# Substitutions in a minibinder for a Mycolicibacterium thioesterase family protein

The starting design is a 63-residue minibinder with this sequence: EPLLGIPLQAPFESREAFDALMRARKARLERAAAEGRGRELLSFPSRWNPARKIGSATIVLRQ

Its target is a thioesterase family protein from Mycolicibacterium: MAEPVTFGPFEHQVGIEDTARVLGSGALEVLGTPRMLAWLEHATCHVMSTELEDTHTSLGVRVEVDHLRPSAVGSTVAITVRIESRSPKSVTFVVDAVSPDRPDKPLASGRITRAIVHTEDFLRRL

This is the structural model for those sequences.
Amino acid sequence: MAEPVTFGPFEHQVGIEDTARVLGSGALEVLGTPRMLAWLEHATCHVMSTELEDTHTSLGVRVEVDHLRPSAVGSTVAITVRIESRSPKSVTFVVDAVSPDRPDKPLASGRITRAIVHTEDFLRRL
Amino acid sequence: EPLLGIPLQAPFESREAFDALMRARKARLERAAAEGRGRELLSFPSRWNPARKIGSATIVLRQ
């Protein structure tokens, strides 16, 4: 059952290592979409650490995110997430990223679904 | 020693409603850790903003 709680902000400053040019996801020195997605997913993973027993973990299995605006090197990205729905096997998050300077103009928004697995059982099957 | 800080906030009708939710979350986290099912809760500071009717807190866990 979804709670009215928003988690965050989880803040990141864009470095050269985070750019599309360095990551290989584009030609420009702007925040690469793969890194934005990694930061969004990282936030959901942190929230799951407060929701799961140590015998269990979660894996990102679906990402439905629009990367709406570019972020320059040196800029700050503030991420918030909230649980939209939960079942015994999965949790779906609504995720958002904004610049703290312009919270009215989103940098990214969407949904991330994490599957819940028993850690030892999952690793045994690899 | 690595720490994990997870900030949260939410609107509530009253401070009492916010405090009750925070108390329930804290108890659940402490119980899970005591039973060997969760990470150690190192701190859980919270704050109420009466003008905005927003509660905020940070869950601080040992990684």

Every structure and effect on binding described here is computed by a predictive model, and none is measured.

The binder's first strand runs along the target's N-terminal stretch, where binder Pro7 and Gln9 form backbone hydrogen bonds with target Gly8 and Thr6. The strand's Leu4, Ile6, Pro7, Leu8 and Ala10 cover a patch that includes target Val5, Phe7, Phe10 and His46. Binder Leu29 and Ile59 rest against Thr50 in a target helix. Salt bridges link binder Arg25 to target Glu3 and Glu51, Arg28 to target Glu51, and Arg37 to target Glu53.

Each design is made from, and compared with, the best one so far, called the template.

## R25M and A32R

What happens when R25M and A32R are made in the binder's first helix?

The pair is predicted to boost binding, and this design becomes the template. Met25 gives up the salt bridges to target Glu3 and Glu51 and only grazes target Val5. Arg32 reaches the backbone of target Glu51 with a hydrogen bond, where alanine had no stable contact. Elsewhere, binder Ile6 trades target Thr50 for Val47. The new hydrogen bond may offset the lost charge pairs, but neither substitution is tested alone.

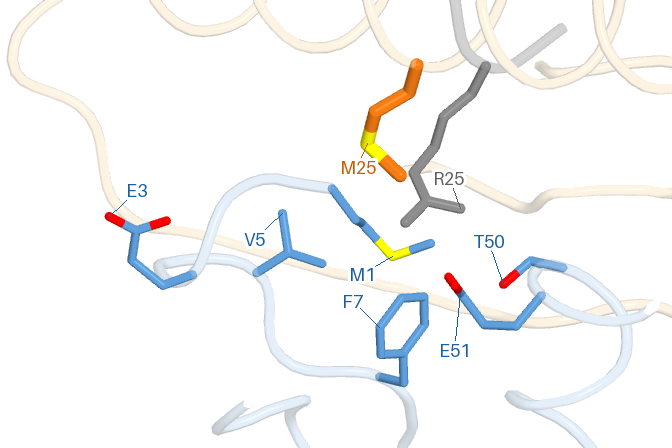
R25M, with the old side chain in gray, the new one in orange, and target residues including Glu3, Val5 and Glu51 in blue. Throughout, dashed lines are the polar contacts of just the one model drawn; only those that persist from model to model count as bonds in the text.

## R28W and L61W

How does the binder take to the tryptophans of R28W and L61W?

By the model, it is far less likely to bind. In the template, helix residue Arg28 forms a salt bridge with target Glu51 and a hydrogen bond to the backbone of target Thr50, while Leu61, in the third strand, lies against target Ser49 and Thr50. The new design cannot be placed reliably, so lost charge pairing and excess bulk are only plausible causes.

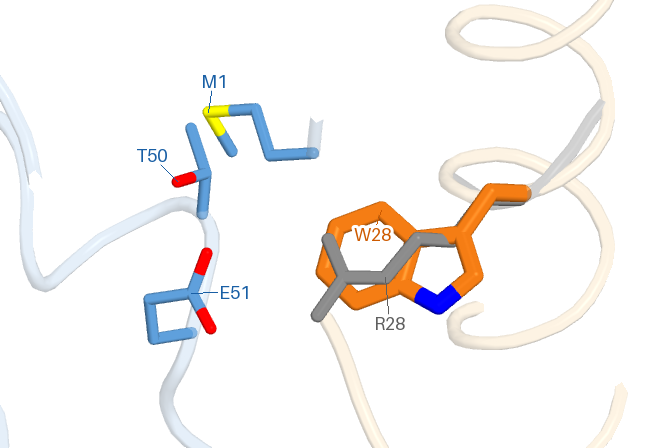
R28W laid onto the template's pose, beside target Thr50 and Glu51.

## I6H and P11F

What do I6H and P11F do in the first strand?

They are predicted to diminish binding sharply. The template's Ile6 nestles among target Phe7, His46 and Val47, while its Pro11 just brushes target Pro4. A polar histidine may suit that largely nonpolar spot poorly, though the new pose is uncertain and P11F could share the blame.

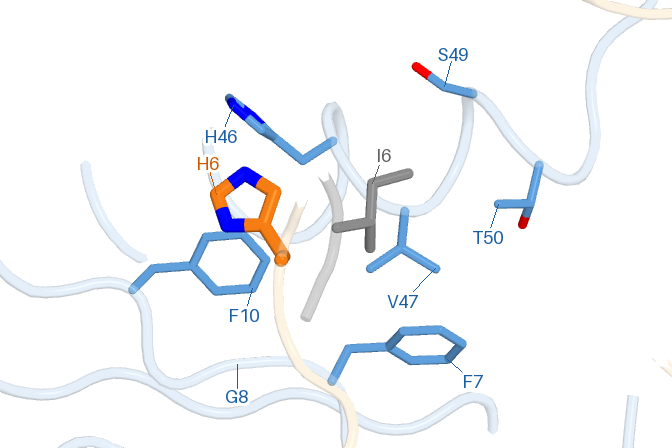
I6H overlaid on the template's pose, near target Phe7, His46 and Val47.

## F12Q

What comes of F12Q, in the loop after that strand?

The design is more likely to bind, by the model, and takes over as the template. Binder Phe12 only skims target Pro4, and Gln12 has no lasting contact, so a polar side chain may simply suit a position with little to bury. Elsewhere, binder Leu21 meets target Val5 and binder Arg39 gains a salt bridge to target Asp54, while some packing against target His46 and Glu53 is lost.

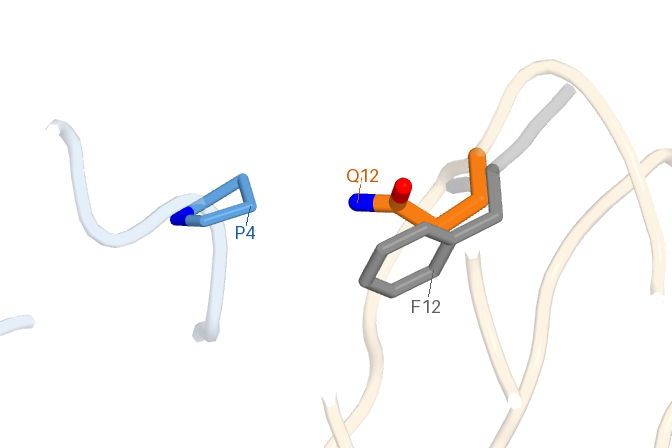
F12Q next to target Pro4.

## G5R, P11E and Q63R

How does the binder fare with the charges added by G5R, P11E and Q63R?

A boost in binding is predicted, and all three pass into the template. Arg5, in the first strand, makes a backbone hydrogen bond to target His46 that glycine did not. Glu11 drops proline's faint contact with target Pro4, and binder position 63 stays out of the interface. Replacing glycine and proline might steady the strand, but the credit cannot be divided.

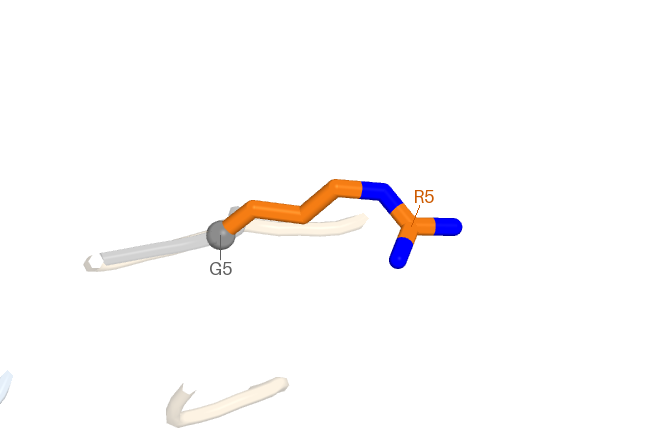
G5R, with no target residue close enough to draw.

## L4I, R5N and L8D

What follows from L4I, R5N and L8D, all in the first strand?

Predicted binding is greatly diminished, and no dependable pose emerges. In the template, Leu4 lightly touches target Ser49, Arg5 bonds to target His46, and Leu8 sits against target Val5 and Phe7. Burying aspartate's charge on that hydrophobic pair is a likely cost, though the other substitutions may contribute.

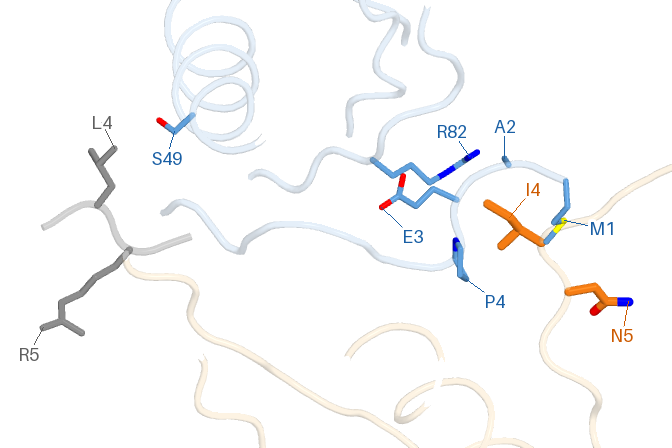
L4I and R5N laid onto the template's pose, with target residues including Glu3, Ser49 and Arg82.

## I59T

Does I59T, in the third strand, make a difference?

Yes, on its own it leaves the design far less likely to bind, by the model. Binder Ile59 presses against target Thr50. Threonine has the same branching but is smaller and polar, so it may loosen this packing or the binder's own fold. There is no trustworthy pose to tell which.

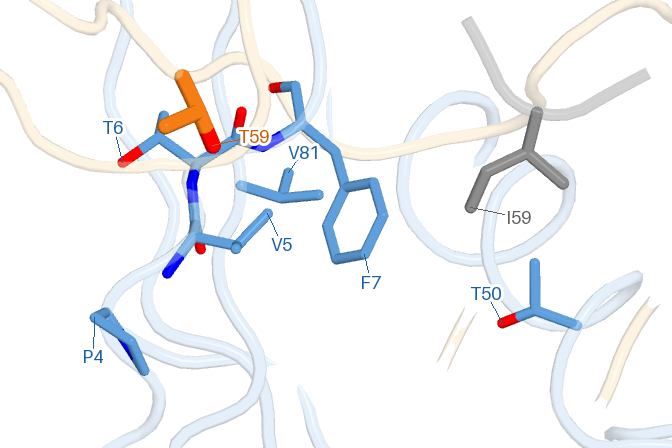
I59T overlaid on the template's pose, with target residues including Phe7 and Thr50.

## L42V, N49D and S56T

What is the effect of L42V in a loop, N49D in the second strand and S56T in the third?

Predicted binding is about the same, so the template stays. None of these binder positions holds a contact with the target before or after, which fits the result.

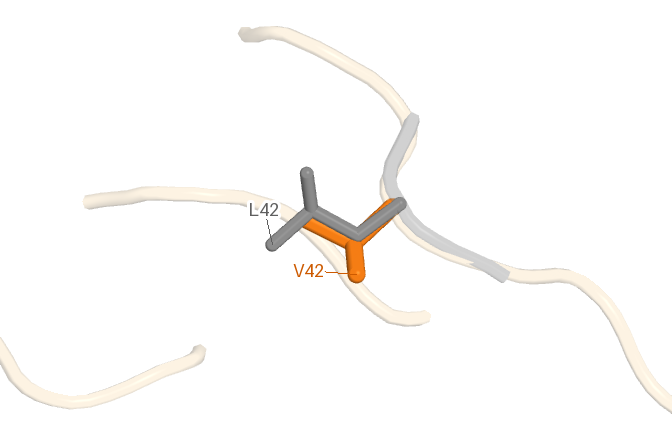
L42V, with no target residue in drawing range.

## R15E

What about R15E, a charge reversal in the first helix?

The model finds the design about as likely to bind as the template. Binder position 15 does not engage the target with either charge. Binder Ile6 picks up target His46 while binder Met25 lets go of target Val5, with no evident net effect.

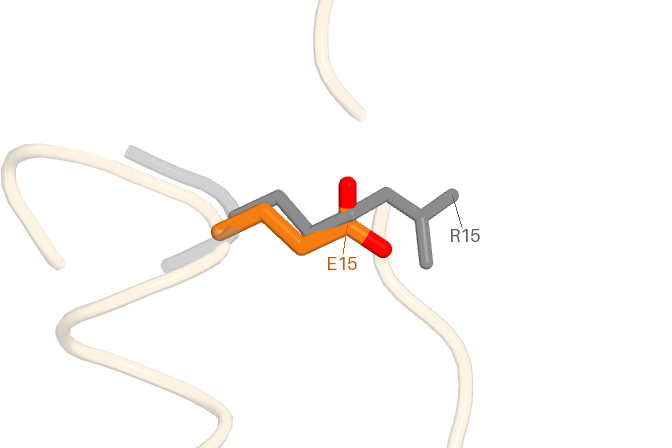
R15E, with no target residue near enough to show.

## L3V and N49D

How does L3V, in the first strand, combine with N49D?

The pair leaves predicted binding essentially unchanged. Neither the old nor the new residues make steady contact with the target. Binder Leu21 loses its contact with target Pro4, apparently at little cost.

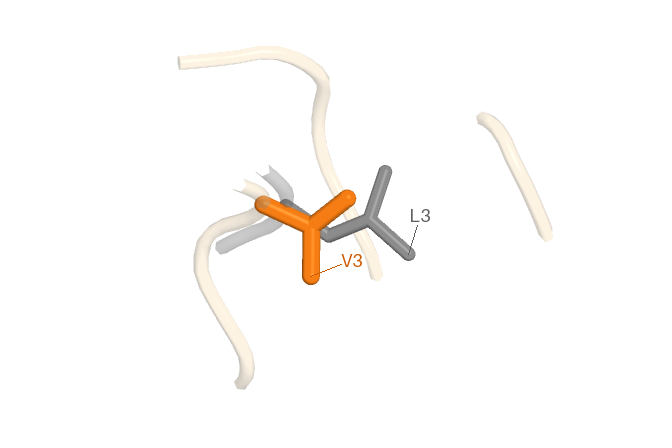
L3V, without any target residue close enough to appear.

## L8F

What happens when L8F puts an aromatic ring in the first strand?

The substitution is predicted to diminish binding. Binder Phe8 lies against target Val5 and Phe7 just as leucine does, and binder Ile6 even gains target Val47 and Thr50. These contacts do not explain the decline, although leucine's shape may fit better than a rigid ring.

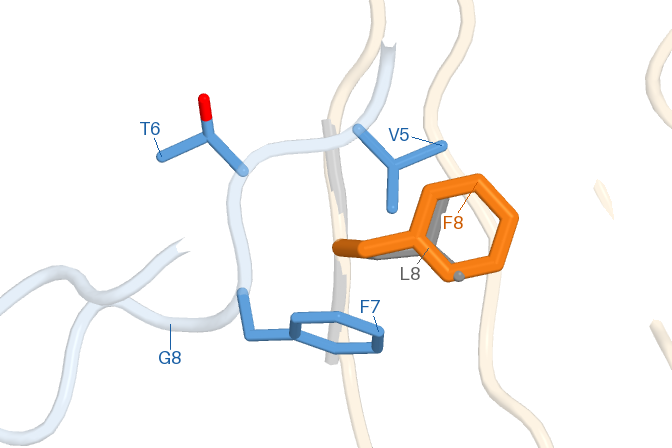
L8F beside target Val5, Thr6, Phe7 and Gly8.

## L21F and R37L

Where do L21F, in the first helix, and R37L, in the following loop, leave the design?

It is much less likely to bind, by the model. Phe21 keeps leucine's contact with target Val5 but loses target Pro4. Leu37 rests on target Glu53 and bonds to it backbone to backbone, where the template's Arg37 makes only glancing contact. Meanwhile binder Arg5 loses its bond to target His46 and binder Met25 leaves target Val5, suggesting that disruption elsewhere outweighs the local gain.

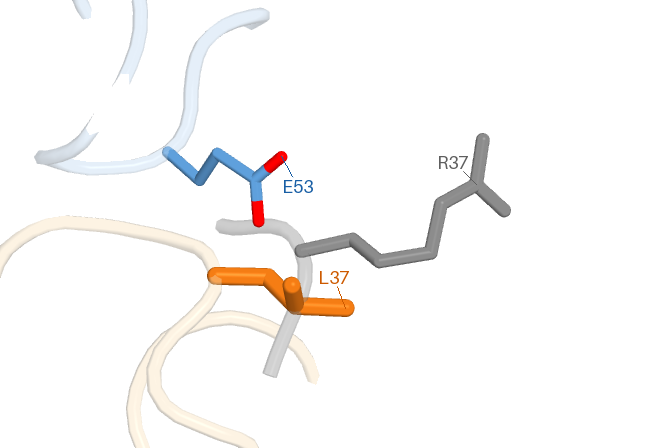
R37L next to target Glu53.

## S43G

Does it matter if S43G removes a side chain from a binder loop?

Hardly, as predicted binding holds level. Neither serine nor glycine has a stable target contact here, and any added flexibility seems to be tolerated.

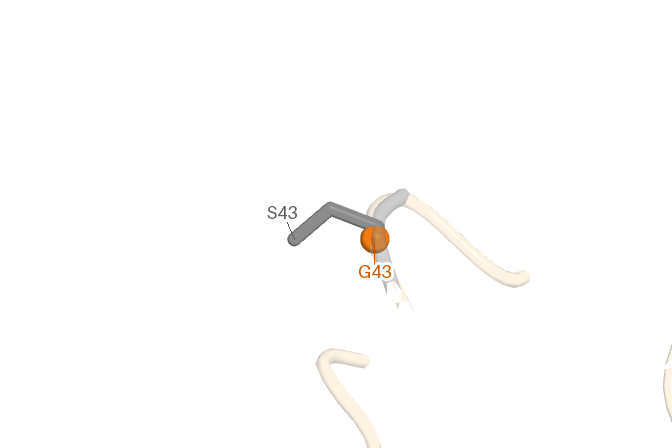
S43G, with no target residue near enough to draw.

## N49D and I54R

What results from pairing N49D with I54R in the third strand?

The model sees no appreciable change in binding. Both binder positions remain outside the interface. Binder Ile6 gains target His46 and binder Arg39 loses its salt bridge to target Asp54, so that bridge may be dispensable or easily offset.

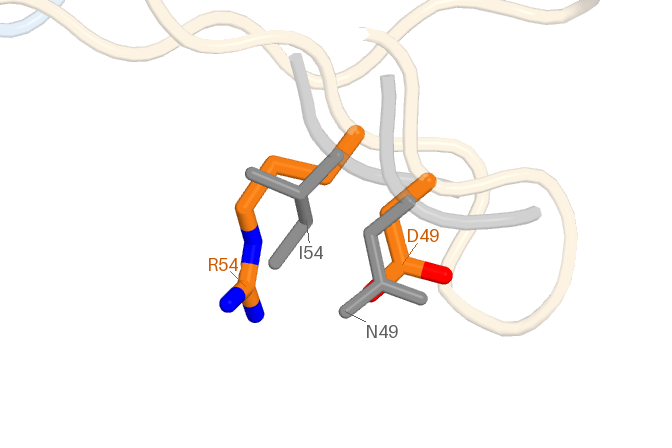
N49D and I54R, with no target residue within drawing distance.

## L8E and L21Q

How does the design respond when L8E and L21Q replace leucines with polar residues?

It becomes far less likely to bind, by the model, which cannot settle on a pose. In the template, Leu8 covers target Val5 and Phe7, and Leu21 covers target Pro4 and Val5. The substitutions probably strip the hydrophobic surroundings from that valine, though their separate shares are unknown.

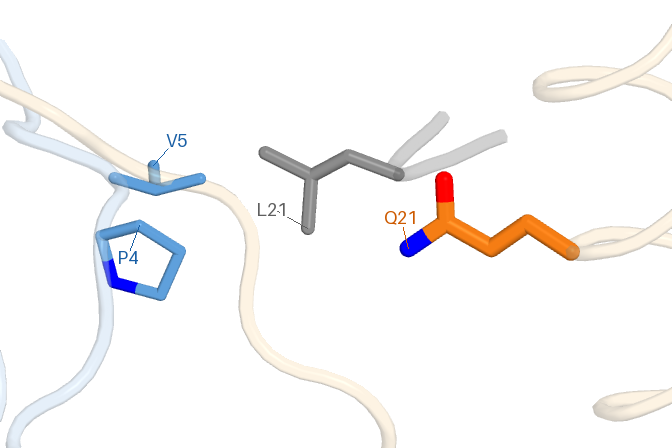
L21Q laid onto the template's pose, near target Pro4 and Val5.

## P7R

What does P7R do in the middle of the first strand?

Binding is predicted to diminish. Binder Arg7 keeps the backbone hydrogen bond with target Gly8 and adds a bond to the backbone of target Pro9, but loses proline's snug fit against target Gly8 and Phe10. That ring packing appears to be worth more than the extra polar contact.

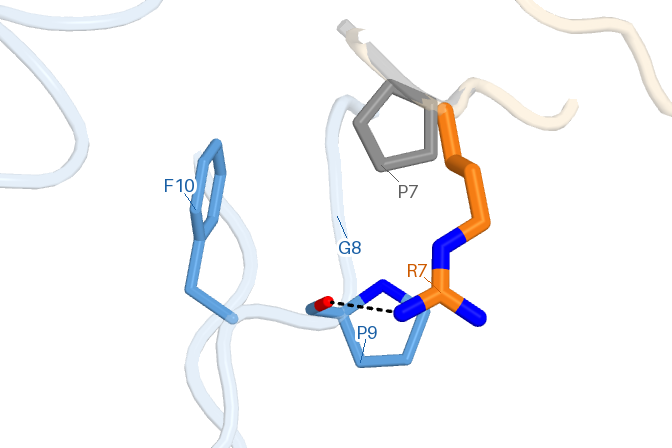
P7R beside target Gly8, Pro9 and Phe10.

## A10S and L21R

What comes of A10S in the first strand together with L21R in the first helix?

They are predicted to diminish binding steeply. Ser10 loses alanine's contact with target Val5, and Arg21 leaves target Pro4 and Val5 for Glu3. Binder Arg5 and Leu61 also lose target His46 and Ser49, respectively. New contacts with target Pro4 and Glu53 arise elsewhere, but uncovering target Val5 may cost more than they return.

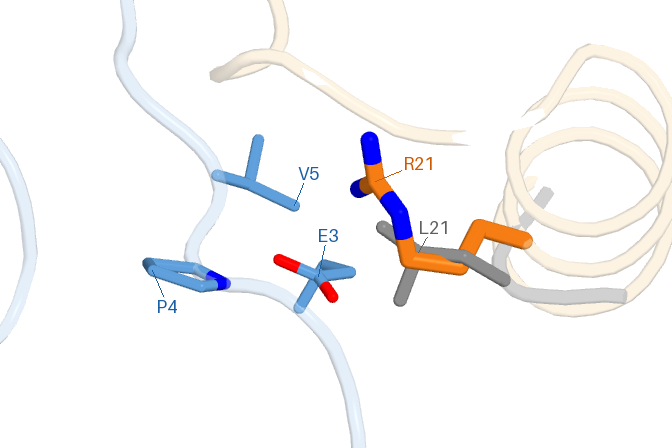
L21R with target Glu3, Pro4 and Val5.

## L3V, L42V and S56T

What happens when L3V, L42V and S56T share one design?

Binding is predicted to stay much as it is. As in the earlier designs carrying these substitutions, the three binder positions make no steady contact with the target in either form.

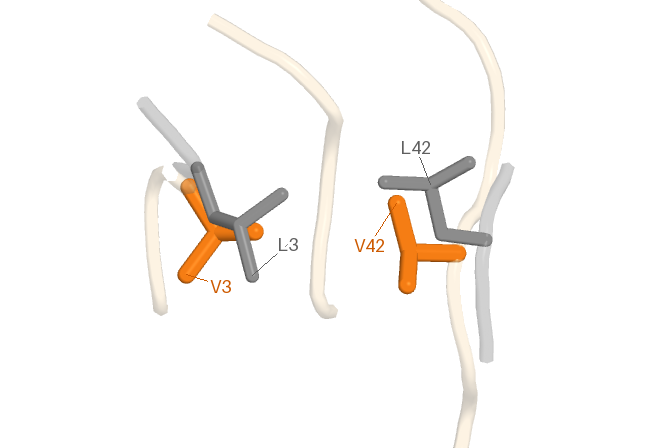
L3V and L42V, with no target residue close enough to show.

## G38K

What is the effect of G38K, in the loop after the first helix?

By the model, the design is far less likely to bind. Binder Gly38 only brushes target Leu52 and Glu53, and the lysine design has no reliable placement, so contacts explain little. The loop may need a backbone conformation that favors glycine, or may lack room for a side chain.

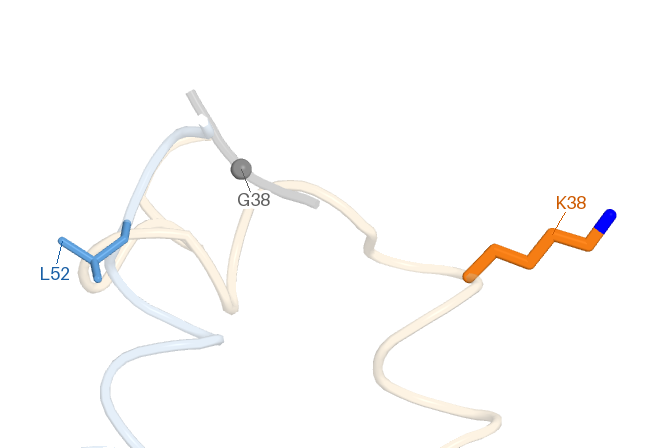
G38K overlaid on the template's pose, next to target Leu52.

## The resulting design

The best design overall carries G5R, P11E, F12Q, R25M, A32R and Q63R. By the model, it is far more likely to bind than the starting design, and its interface is predicted with confidence.

Its sequence is: EPLLRIPLQAEQESREAFDALMRAMKARLERRAAEGRGRELLSFPSRWNPARKIGSATIVLRR

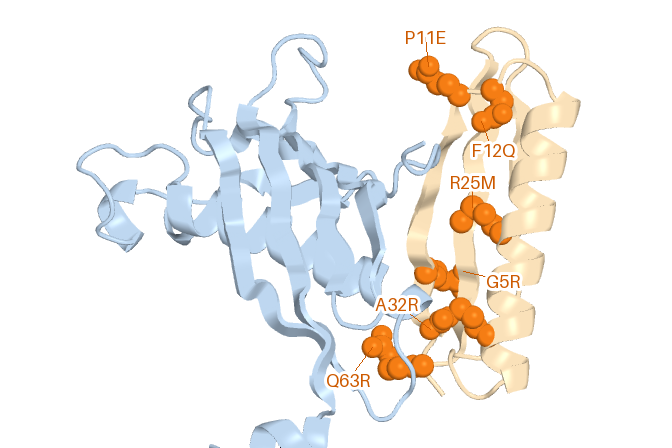
The whole final complex, with the target in pale blue, the binder in pale orange, and side chains that differ from the start as orange spheres.

## What does this target want from a binder?

The predictions favor a strand that hydrogen-bonds to the backbone of target Thr6 and Gly8 while laying nonpolar side chains over target Val5, Phe7 and Phe10. Binder Pro7 and Leu8 each outperform the single replacement tried. Binder Ile6, Ala10 and Leu21 also appear to belong on this hydrophobic patch, though that evidence comes from combined substitutions.

At the target's helix, the favored design sets hydrophobic Leu29, Ile59 and Leu61 against target Thr50, with the clearest case for Ile59. Its Arg28 and Arg32 engage the charge and backbone of target Glu51, its Arg5 bonds to target His46, and it keeps glycine at loop position 38.

The predictions disfavor polar or charged replacements for the hydrophobic residues around target Val5, Phe7 and Thr50, and designs that add aromatic bulk at the interface also fare worse. The substitutions tried away from the interface, at binder positions 3, 15, 42, 43, 49, 54 and 56, make little predicted difference.